# Minibinder variants against 4-coumarate--CoA ligase

Target, 4-coumarate--CoA ligase from Mesangiospermae: MGQTKFLHASCMVQVPPAELEHLLQTHPNIIEAAVVPYPNEEAGQVPVAFVVRLLDSTVSESQLMEFVAQQVAPYKRIHHVLFVNSIQKNAAGKILRKDLVRLATLKINSKL

Starting binder: GPGPADEAEAAYYARRREILRFFRKMYRLAQKIVRVVAKNGRLSRRDRRRFHRELRDIVREFDRKDPDAPEIYRIKFEANARVVERLIAANQ

Backbone model:
């Protein structure tokens, strides 16, 4: 029975990616953010952020998660922050969302 | 056609893409400097002059093309420019 049963069994809460992206981009050390849904056994899907930092910033994943947590309802809290040098987009300027979800899976699983 | 609010939104996102392009230029310049230092151990006088010129060109173009960029982006862009200046100075 796998991940799909857990995702379908939970009360899916829609979190608009743009809301979290805009919030992150108010942070003085963040240039750009992209938020994607990521599988989670308990919640079905949780927000995961890809973040481009200022060049010399040492802002951490936990600091950004706390920055967001202080300003949103608990279900909107970001579960992971992945630091990247740029956020991939197609020629039209659209975020390559499927590629970001795949990248999140690789990066989070590689920490195990 | 689309109303003034839709046109303003489209203009905002187009300008944001242009602003972010300058951040990518600055990042690429920083990476170029780091690669030269990694290869040679330091920056030659010729390299430092080249990198200072590239930095000035990026800053000048940003100021010309986005004179009314939102304050938060201008502060962040200037912070990155200072990092590049420090990279050049620290690797003489």
């Amino acid at each position: 029975m796998g991940q799909t049963k857990f995702l379908h069994a939970s009360c899916m809460v829609q979190v608009p990616p743009a809301e979290l992206e805009h919030l992150l981009q108010t942070h003085p050390n963040i240039i750009e953010a992209a938020v994607v849904p990521y599988p989670n056994e308990e919640a079905g899907q949780v927000p995961v952020a890809f973040v481009v930092r200022l060049l010399d910033s040492t802002v951490s994943e936990s600091q950004l998660m706390e920055f967001v947590a202080q300003q949103v309802a608990p279900y909107k809290r970001i579960h992971h922050v992945l630091f990247v040098n740029s956020i991939q987009k197609n020629a039209a300027g659209k975020i390559l969302r499927k590629d970001l979800v795949r990248l999140a899976t690789l990066k989070i699983n590689s920490k195990l | 056609g689309p109303g003034p609010a839709d046109e303003a939104e489209a203009a905002y996102y187009a300008r944001r893409r242009e602003i972010l392009r300058f951040f990518r230029k600055m990042y690429r310049l920083a990476q170029k400097i780091v690669r030269v230092v990694a290869k040679n151990g330091r920056l030659s006088r010729r390299d430092r002059r080249r990198f200072h010129r590239e930095l000035r060109d990026i800053v000048r173009e940003f100021d010309r093309k986005d004179p009314d960029a939102p304050e938060i982006y201008r502060i962040k862009f200037e912070a990155n420019a200072r990092v590049v200046e420090r990279l050049i100075a620290a690797n003489q």

All structures and binding effects described here were computed, and none was measured.

## Around target Leu54 and Leu55

Y13E/Y27N/N80S was predicted to bind far worse than the starting design, the first template. Binder Tyr27 had rested against target Leu55 and Asn85, hydrogen-bonding to the latter, while Asn80 lay against Leu54 and Leu55 and bonded to the Leu55 backbone. Tyr13 had only grazed target His22. The variant could not be placed reliably, perhaps because the shorter side chains at 27 and 80 gave up both surface and reach.

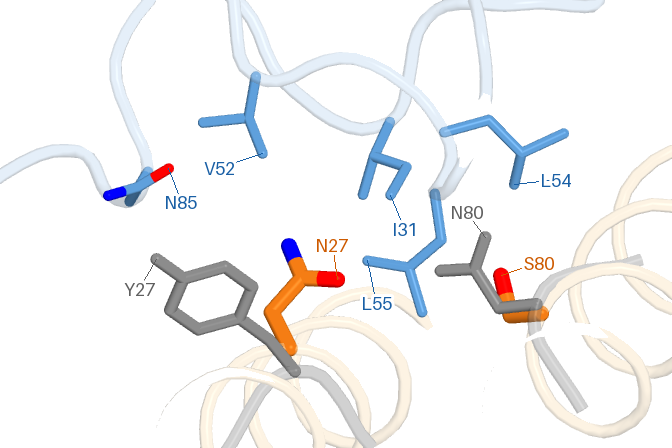
Y27N and N80S near target Leu54, Leu55 and Asn85, with old side chains in gray, new ones in orange and target residues in blue. The close-ups each come from a single predicted structure, whose polar contacts are dashed; only those that persist from model to model count as bonds in the text.

With A30Y/H52R/N80S, the binder was predicted to bind worse. Its Tyr30 met target Leu55 as alanine had, and position 52 stayed off the interface. Ser80 kept the Leu55 contact but lost Leu54 and the backbone hydrogen bond. Binder Lys76 also let go of Leu54, and a new bond from binder Arg17 to the target Ala91 backbone apparently did not compensate.

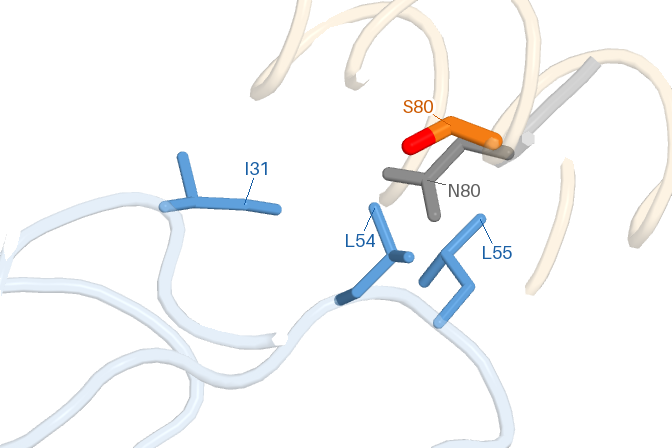
N80S beside target Ile31, Leu54 and Leu55.

## The target backbone from Gln25 to Ile30

R17E/I72V/K76R was predicted to bind much worse, with no dependable pose. Binder Arg17 and Ile72 had only brushed target Gly93 and Thr26, respectively. Lys76, however, had hydrogen-bonded to the backbone of target Gln25, His27 and Ile30 while lying against Pro28, Ile30 and Leu54. A compact ammonium group can serve several carbonyls at once, and arginine's broad, flat tip may not have fitted, though the substitution was not tested alone.

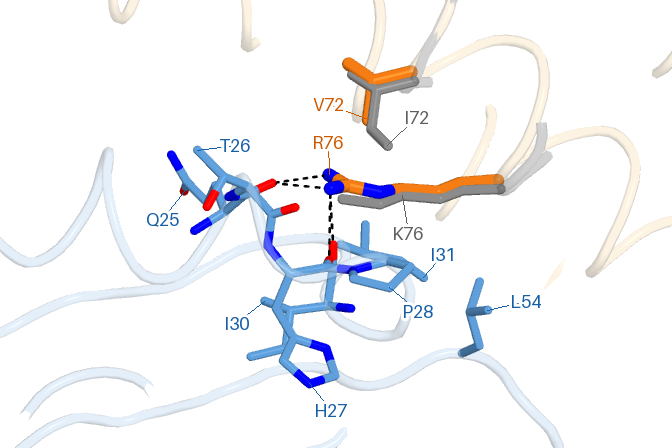
K76R and I72V near target Gln25, Thr26, His27, Pro28 and Ile30.

The next variant, F23M/K76E, was also predicted to bind far worse and could not be positioned with confidence. Glutamate cannot donate the hydrogen bonds that binder Lys76 had made, and would bring negative charge toward the target's carbonyl oxygens. Methionine meanwhile replaced the ring that had rested on target Ile31, so either change could have contributed.

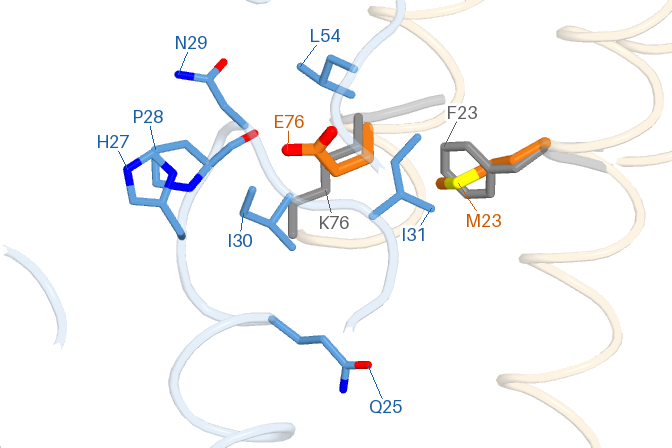
K76E and F23M, laid onto the earlier design's pose, near target Gln25, His27, Ile30 and Ile31.

## Beside target Gln25, Thr26 and Glu32

For R16G/Q31E, the prediction was much worse binding, without a trustworthy complex. Binder Arg16 had hydrogen-bonded to target Gln25, whereas binder Gln31 had no lasting contact. Glycine removed the side chain entirely and may also have loosened helix 1.

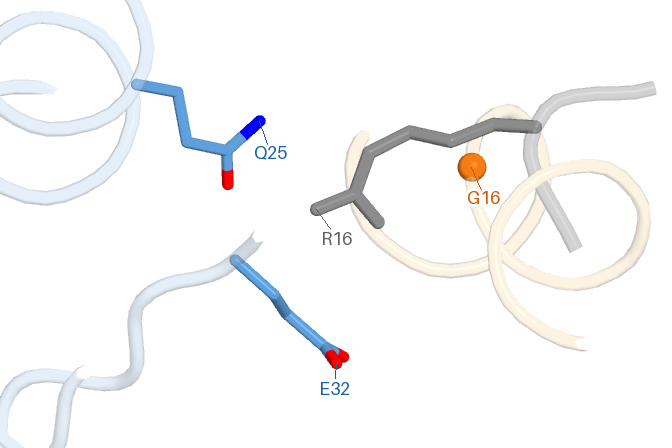
R16G near target Gln25 and Glu32.

R16E/L20I was likewise predicted to bind far worse, and its placement was uncertain. Binder Arg16 had bonded to target Gln25, and Leu20 had leaned on target Glu32. A new carboxylate near that acidic residue could have been repelled, and isoleucine, which branches close to the backbone, may have fitted less well than leucine.

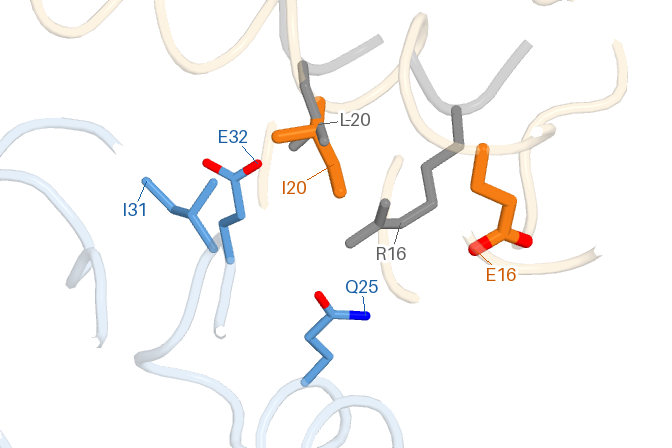
L20I and R16E near target Gln25, Ile31 and Glu32.

R16L/I72L was predicted to bind better and became the template. Binder Leu16 only skimmed target Gln25, so the arginine's hydrogen bond was dispensable here; the glycine and glutamate variants had probably suffered for other reasons. Leu72 settled against target Thr26, which isoleucine had hardly reached. Binder Tyr73 also gained contact with target Ile31 and a hydrogen bond to its backbone. A closer fit of helix 3 was a plausible cause, but neither substitution was isolated.

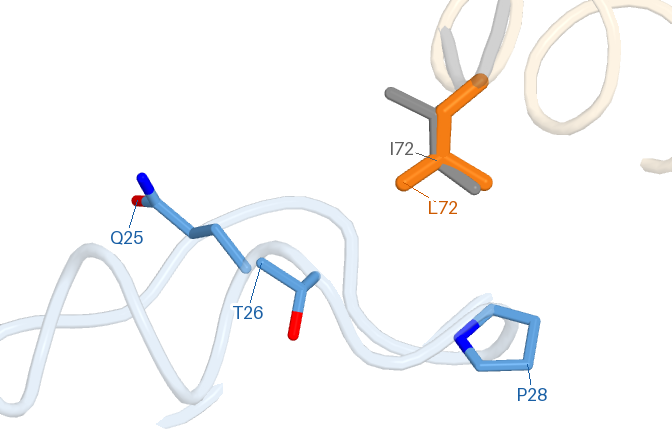
I72L beside target Gln25, Thr26 and Pro28.

## The surface around target Ile31

A5L/R24Y was predicted to bind worse than this new template. Binder Arg24 had sat near the like-charged target Lys89. Tyrosine removed that pairing, hydrogen-bonded to target Glu32 and touched Ser86, while binder Leu20 gained target Ile31. Position 5 was off the interface before and after. These seemingly favorable contacts did not explain the outcome.

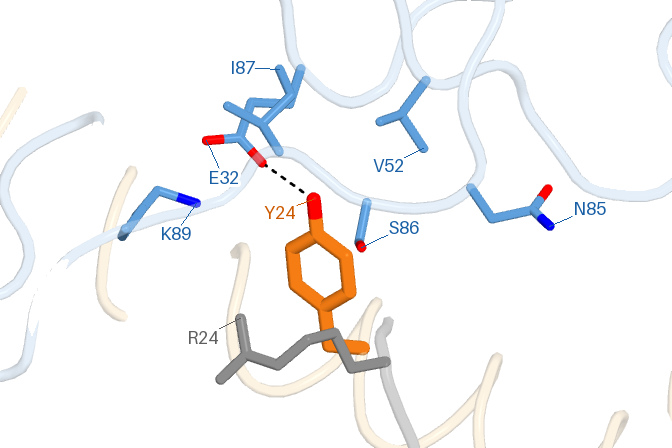
R24Y near target Glu32, Ser86 and Lys89.

Combining F23W/Y73D gave a variant predicted to bind far worse, with no credible pose. Binder Phe23 and Tyr73 had both rested on target Ile31, and Tyr73 had bonded to its backbone. Tryptophan may have been too bulky, while the short, charged aspartate was a poor stand-in for tyrosine against a hydrophobic residue.

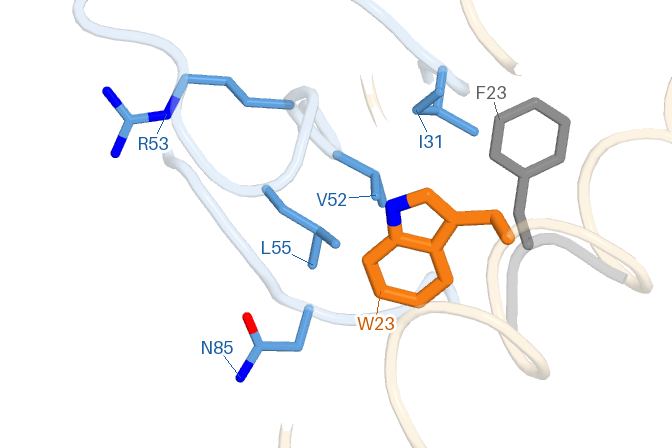
F23W near target Ile31, Val52 and Leu55.

R17F/L20P/F23W was predicted to bind much worse too, and no reliable complex emerged. Binder Arg17 had only skirted target Ala91 and Ala92, but Leu20 had lain against Glu32 and Phe23 against Ile31. Proline lacks the backbone NH that a helix needs, so it may have distorted helix 1 regardless of the two new rings.

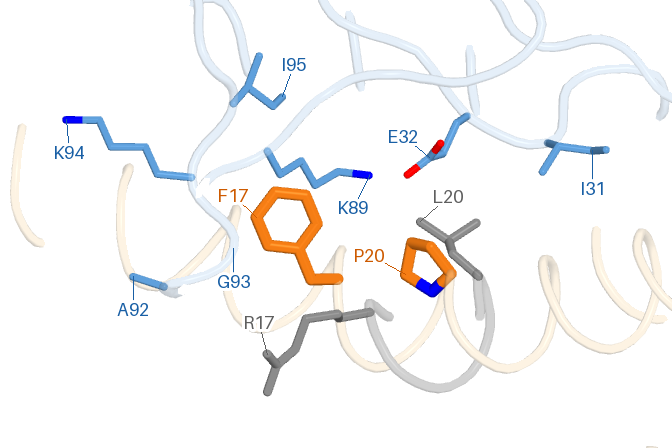
R17F and L20P near target Ile31, Glu32, Ala92 and Gly93.

The substitutions F23L/Y27F/R86K left the binder predicted to bind far worse, its position unresolved. Each was conservative, yet each altered a contact. Leucine offered target Ile31 less surface than Phe23 had, phenylalanine lacked the hydroxyl available to Tyr27 for its bond to target Asn85, and lysine shortened the side chain that had formed a salt bridge with target Asp56.

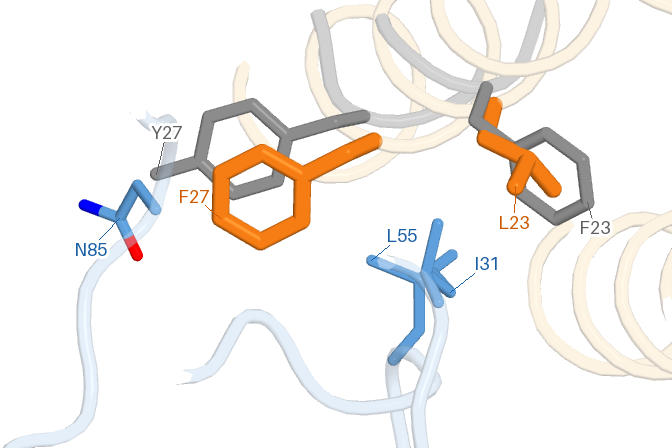
Y27F and F23L, laid onto the earlier design's pose, near target Ile31, Leu55 and Asn85.

Much worse binding was predicted for R17Q/F23L/A79Q, which also lacked a dependable pose. Binder Arg17 had been marginal at target Ala91 and Ala92, as had Ala79 at Leu54. That cast suspicion on losing Phe23 from target Ile31, although glutamine at 79 could also have crowded the interface.

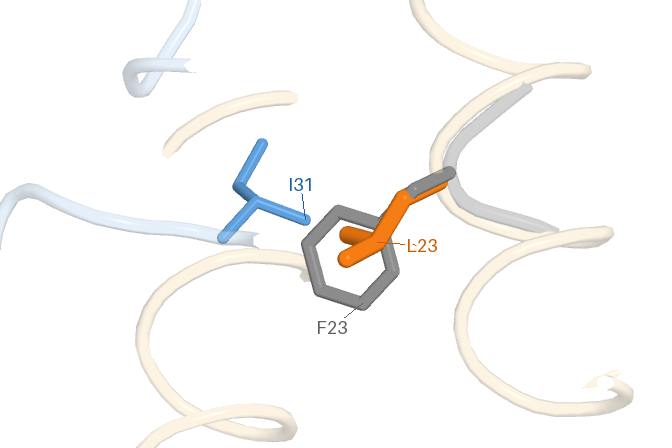
F23L, laid onto the earlier design's pose, beside target Ile31.

L20Y/V84Q was predicted to bind far worse and could not be seated convincingly. Binder Leu20 had rested on target Glu32, where tyrosine may have been too large. Binder Val84 had only just reached target Leu55, and polar glutamine might have disturbed that edge or the binder's own packing.

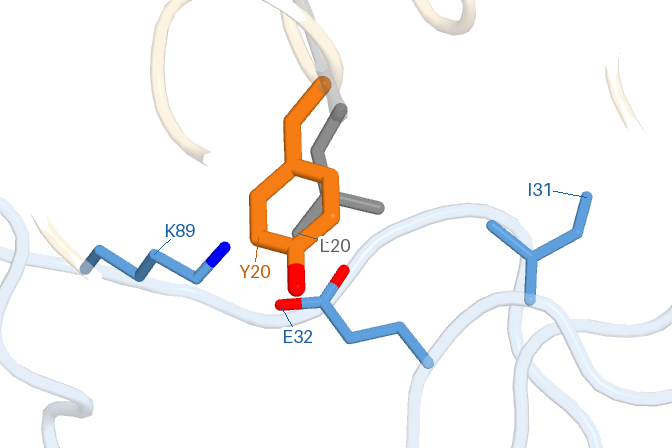
L20Y, laid onto the earlier design's pose, near target Ile31, Glu32 and Lys89.

R24Y/Q31E/K32R was predicted to bind better and was carried forward as the template. In place of the arginine near target Lys89, binder Tyr24 again hydrogen-bonded to Glu32 and touched Ser86, but this time also lay against Ile31 and Val52. Binder Leu20 and Tyr27 gained target Ile31, and Arg17 gained Gly93, while Tyr27 lost its contact and bond with Asn85. Binder positions 31 and 32 remained off the interface. Fuller burial of target Ile31 may have helped, but R24Y had fared worse alongside A5L, so it could not take the credit alone.

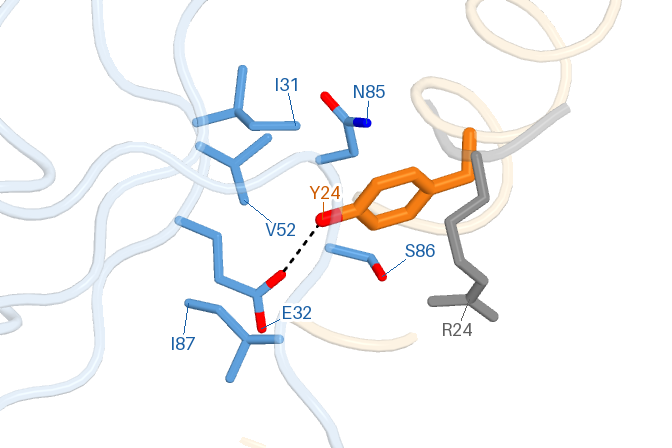
R24Y among target Ile31, Glu32, Val52 and Ser86.

## The target helix at Ala18 to Gln25, and the flanks

E9R/Y13L/Y27H was predicted to bind worse. In the template, binder Glu9 touched target Ala18 and hydrogen-bonded to His22, and Tyr13 bonded to Glu21; neither replacement held a contact. His27 kept target Leu55 but lost the tyrosine's contact with Ile31 and its bond to the Arg53 backbone. Binder Tyr12 also left target His22 and Gln25, and Tyr24 left Ile31, suggesting that much of helix 1 had loosened.

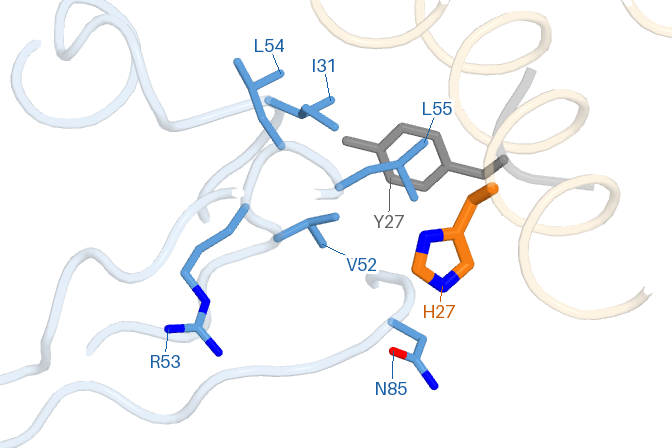
Y27H near target Ile31, Arg53 and Leu55.

R46A/L55A was predicted to bind far worse, with no reliable pose. Both residues belonged to binder helix 2 and had no persistent hold on the target, so the contacts gave no explanation. Trimming the binder's Leu55 may have weakened the core that supported helices 1 and 3.

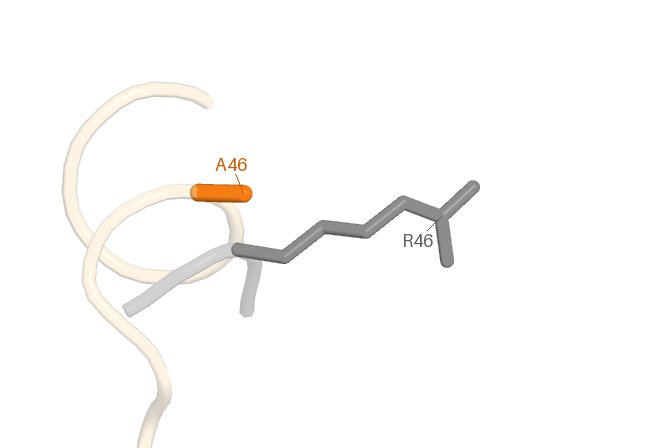
R46A, with no target residue close enough to be drawn.

With E9R/L20I/F23E, the design was predicted to bind much worse, and its docking was uncertain. Arginine replaced the binder glutamate that had met target Ala18 and His22, and isoleucine reshaped the contact with target Ile31 and Glu32. Glutamate at 23 put a charge where a ring had covered Ile31, which was probably costly.

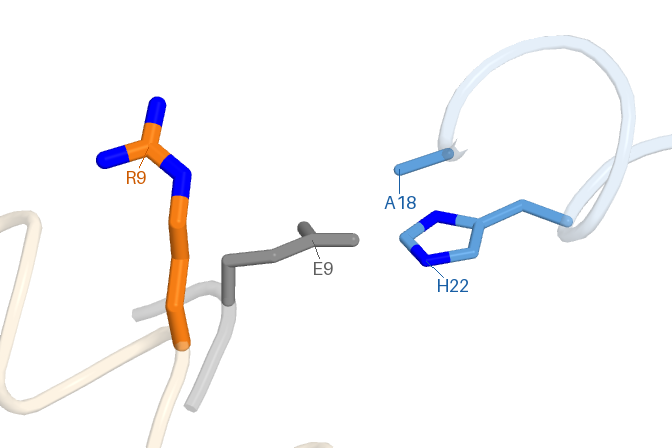
E9R, laid onto the earlier design's pose, near target Ala18 and His22.

Y13K/N80D/V83L was predicted to bind far worse as well, yielding no convincing complex. Binder Tyr13 had bonded to target Glu21, Asn80 had met Leu54 and Leu55, and Val83 had lain against Leu55 and Asp56. Lysine could in principle have paired with Glu21. Aspartate, however, lacked the amide donor that probably made Asn80's bond to the Leu55 backbone, and leucine at 83 may have been too large.

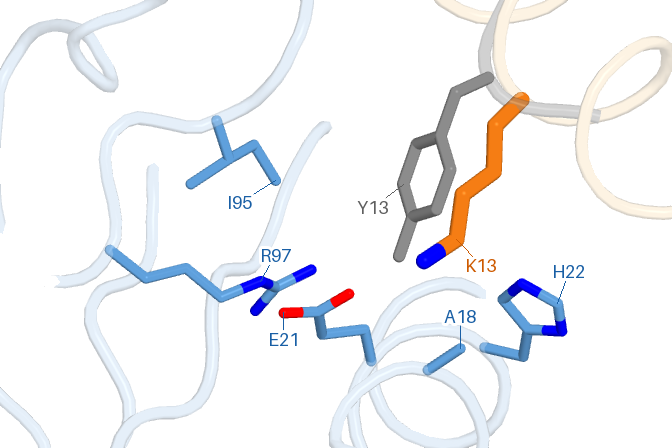
Y13K, laid onto the earlier design's pose, near target Ala18, Glu21 and His22.

Y12F/V83A was predicted to bind worse. Binder Tyr12 had rested on target His22 and hydrogen-bonded to Gln25; without the hydroxyl, Phe12 only grazed both. Ala83 kept valine's contacts with target Leu55 and Asp56. Binder Glu9 lost target Ala18 and Tyr24 lost Ile31, though Tyr27 gained Val52. The missing hydroxyl seemed the likelier cause, but was not tested alone.

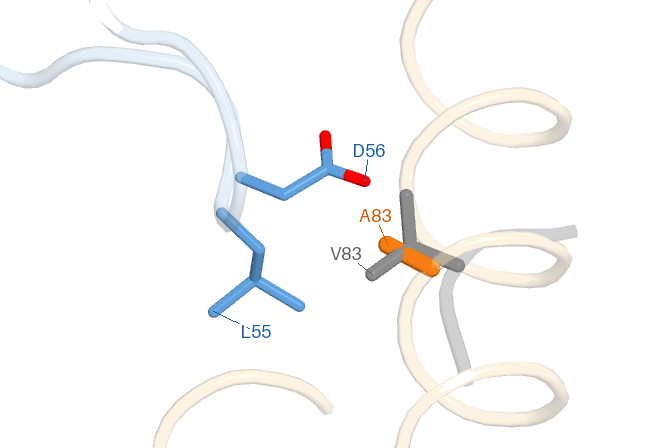
V83A beside target Leu55 and Asp56.

## The resulting design

The best design carried R16L/R24Y/Q31E/K32R/I72L. It was predicted to bind far better than the starting design, and its interface was modelled with confidence.

Final binder: GPGPADEAEAAYYARLREILRFFYKMYRLAERIVRVVAKNGRLSRRDRRRFHRELRDIVREFDRKDPDAPELYRIKFEANARVVERLIAANQ

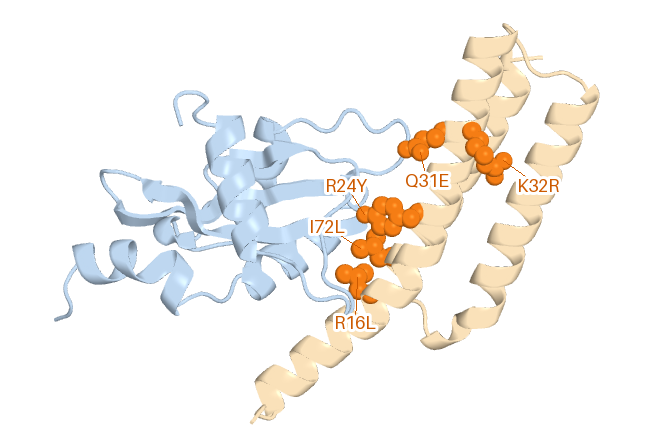
The whole final complex, with the target in pale blue, the binder in pale orange and side chains that differ from the start as orange spheres.

## What the predictions favored

Because every variant combined substitutions, preferences at single positions remained inferences. The predictions favored covering target Ile31 with hydrophobic and aromatic side chains: binder Leu20, Phe23, Tyr24, Tyr27 and Tyr73. The three tyrosines also supplied hydrogen bonds, to target Glu32, the Arg53 backbone and the Ile31 backbone, respectively.

On helix 3, they favored lysine at 76 for the target backbone at Gln25, His27 and Ile30, leucine at 72 against Thr26, and asparagine at 80 for the Leu55 backbone. Small hydrophobic binder residues, Ala30 and Val83, flanked target Leu55. Along the target helix, binder Glu9, Tyr12 and Tyr13 provided polar partners for His22, Gln25 and Glu21, while leucine served at binder position 16.

Changes to avoid, on this evidence, were replacing binder Leu20, Phe23, Tyr27, Lys76 or Asn80, even conservatively, and introducing acidic residues at 16, 23, 73, 76 or 80. The predictions also disfavored variants that put glycine or proline into helix 1, or that cut helix 2 side chains back to alanine.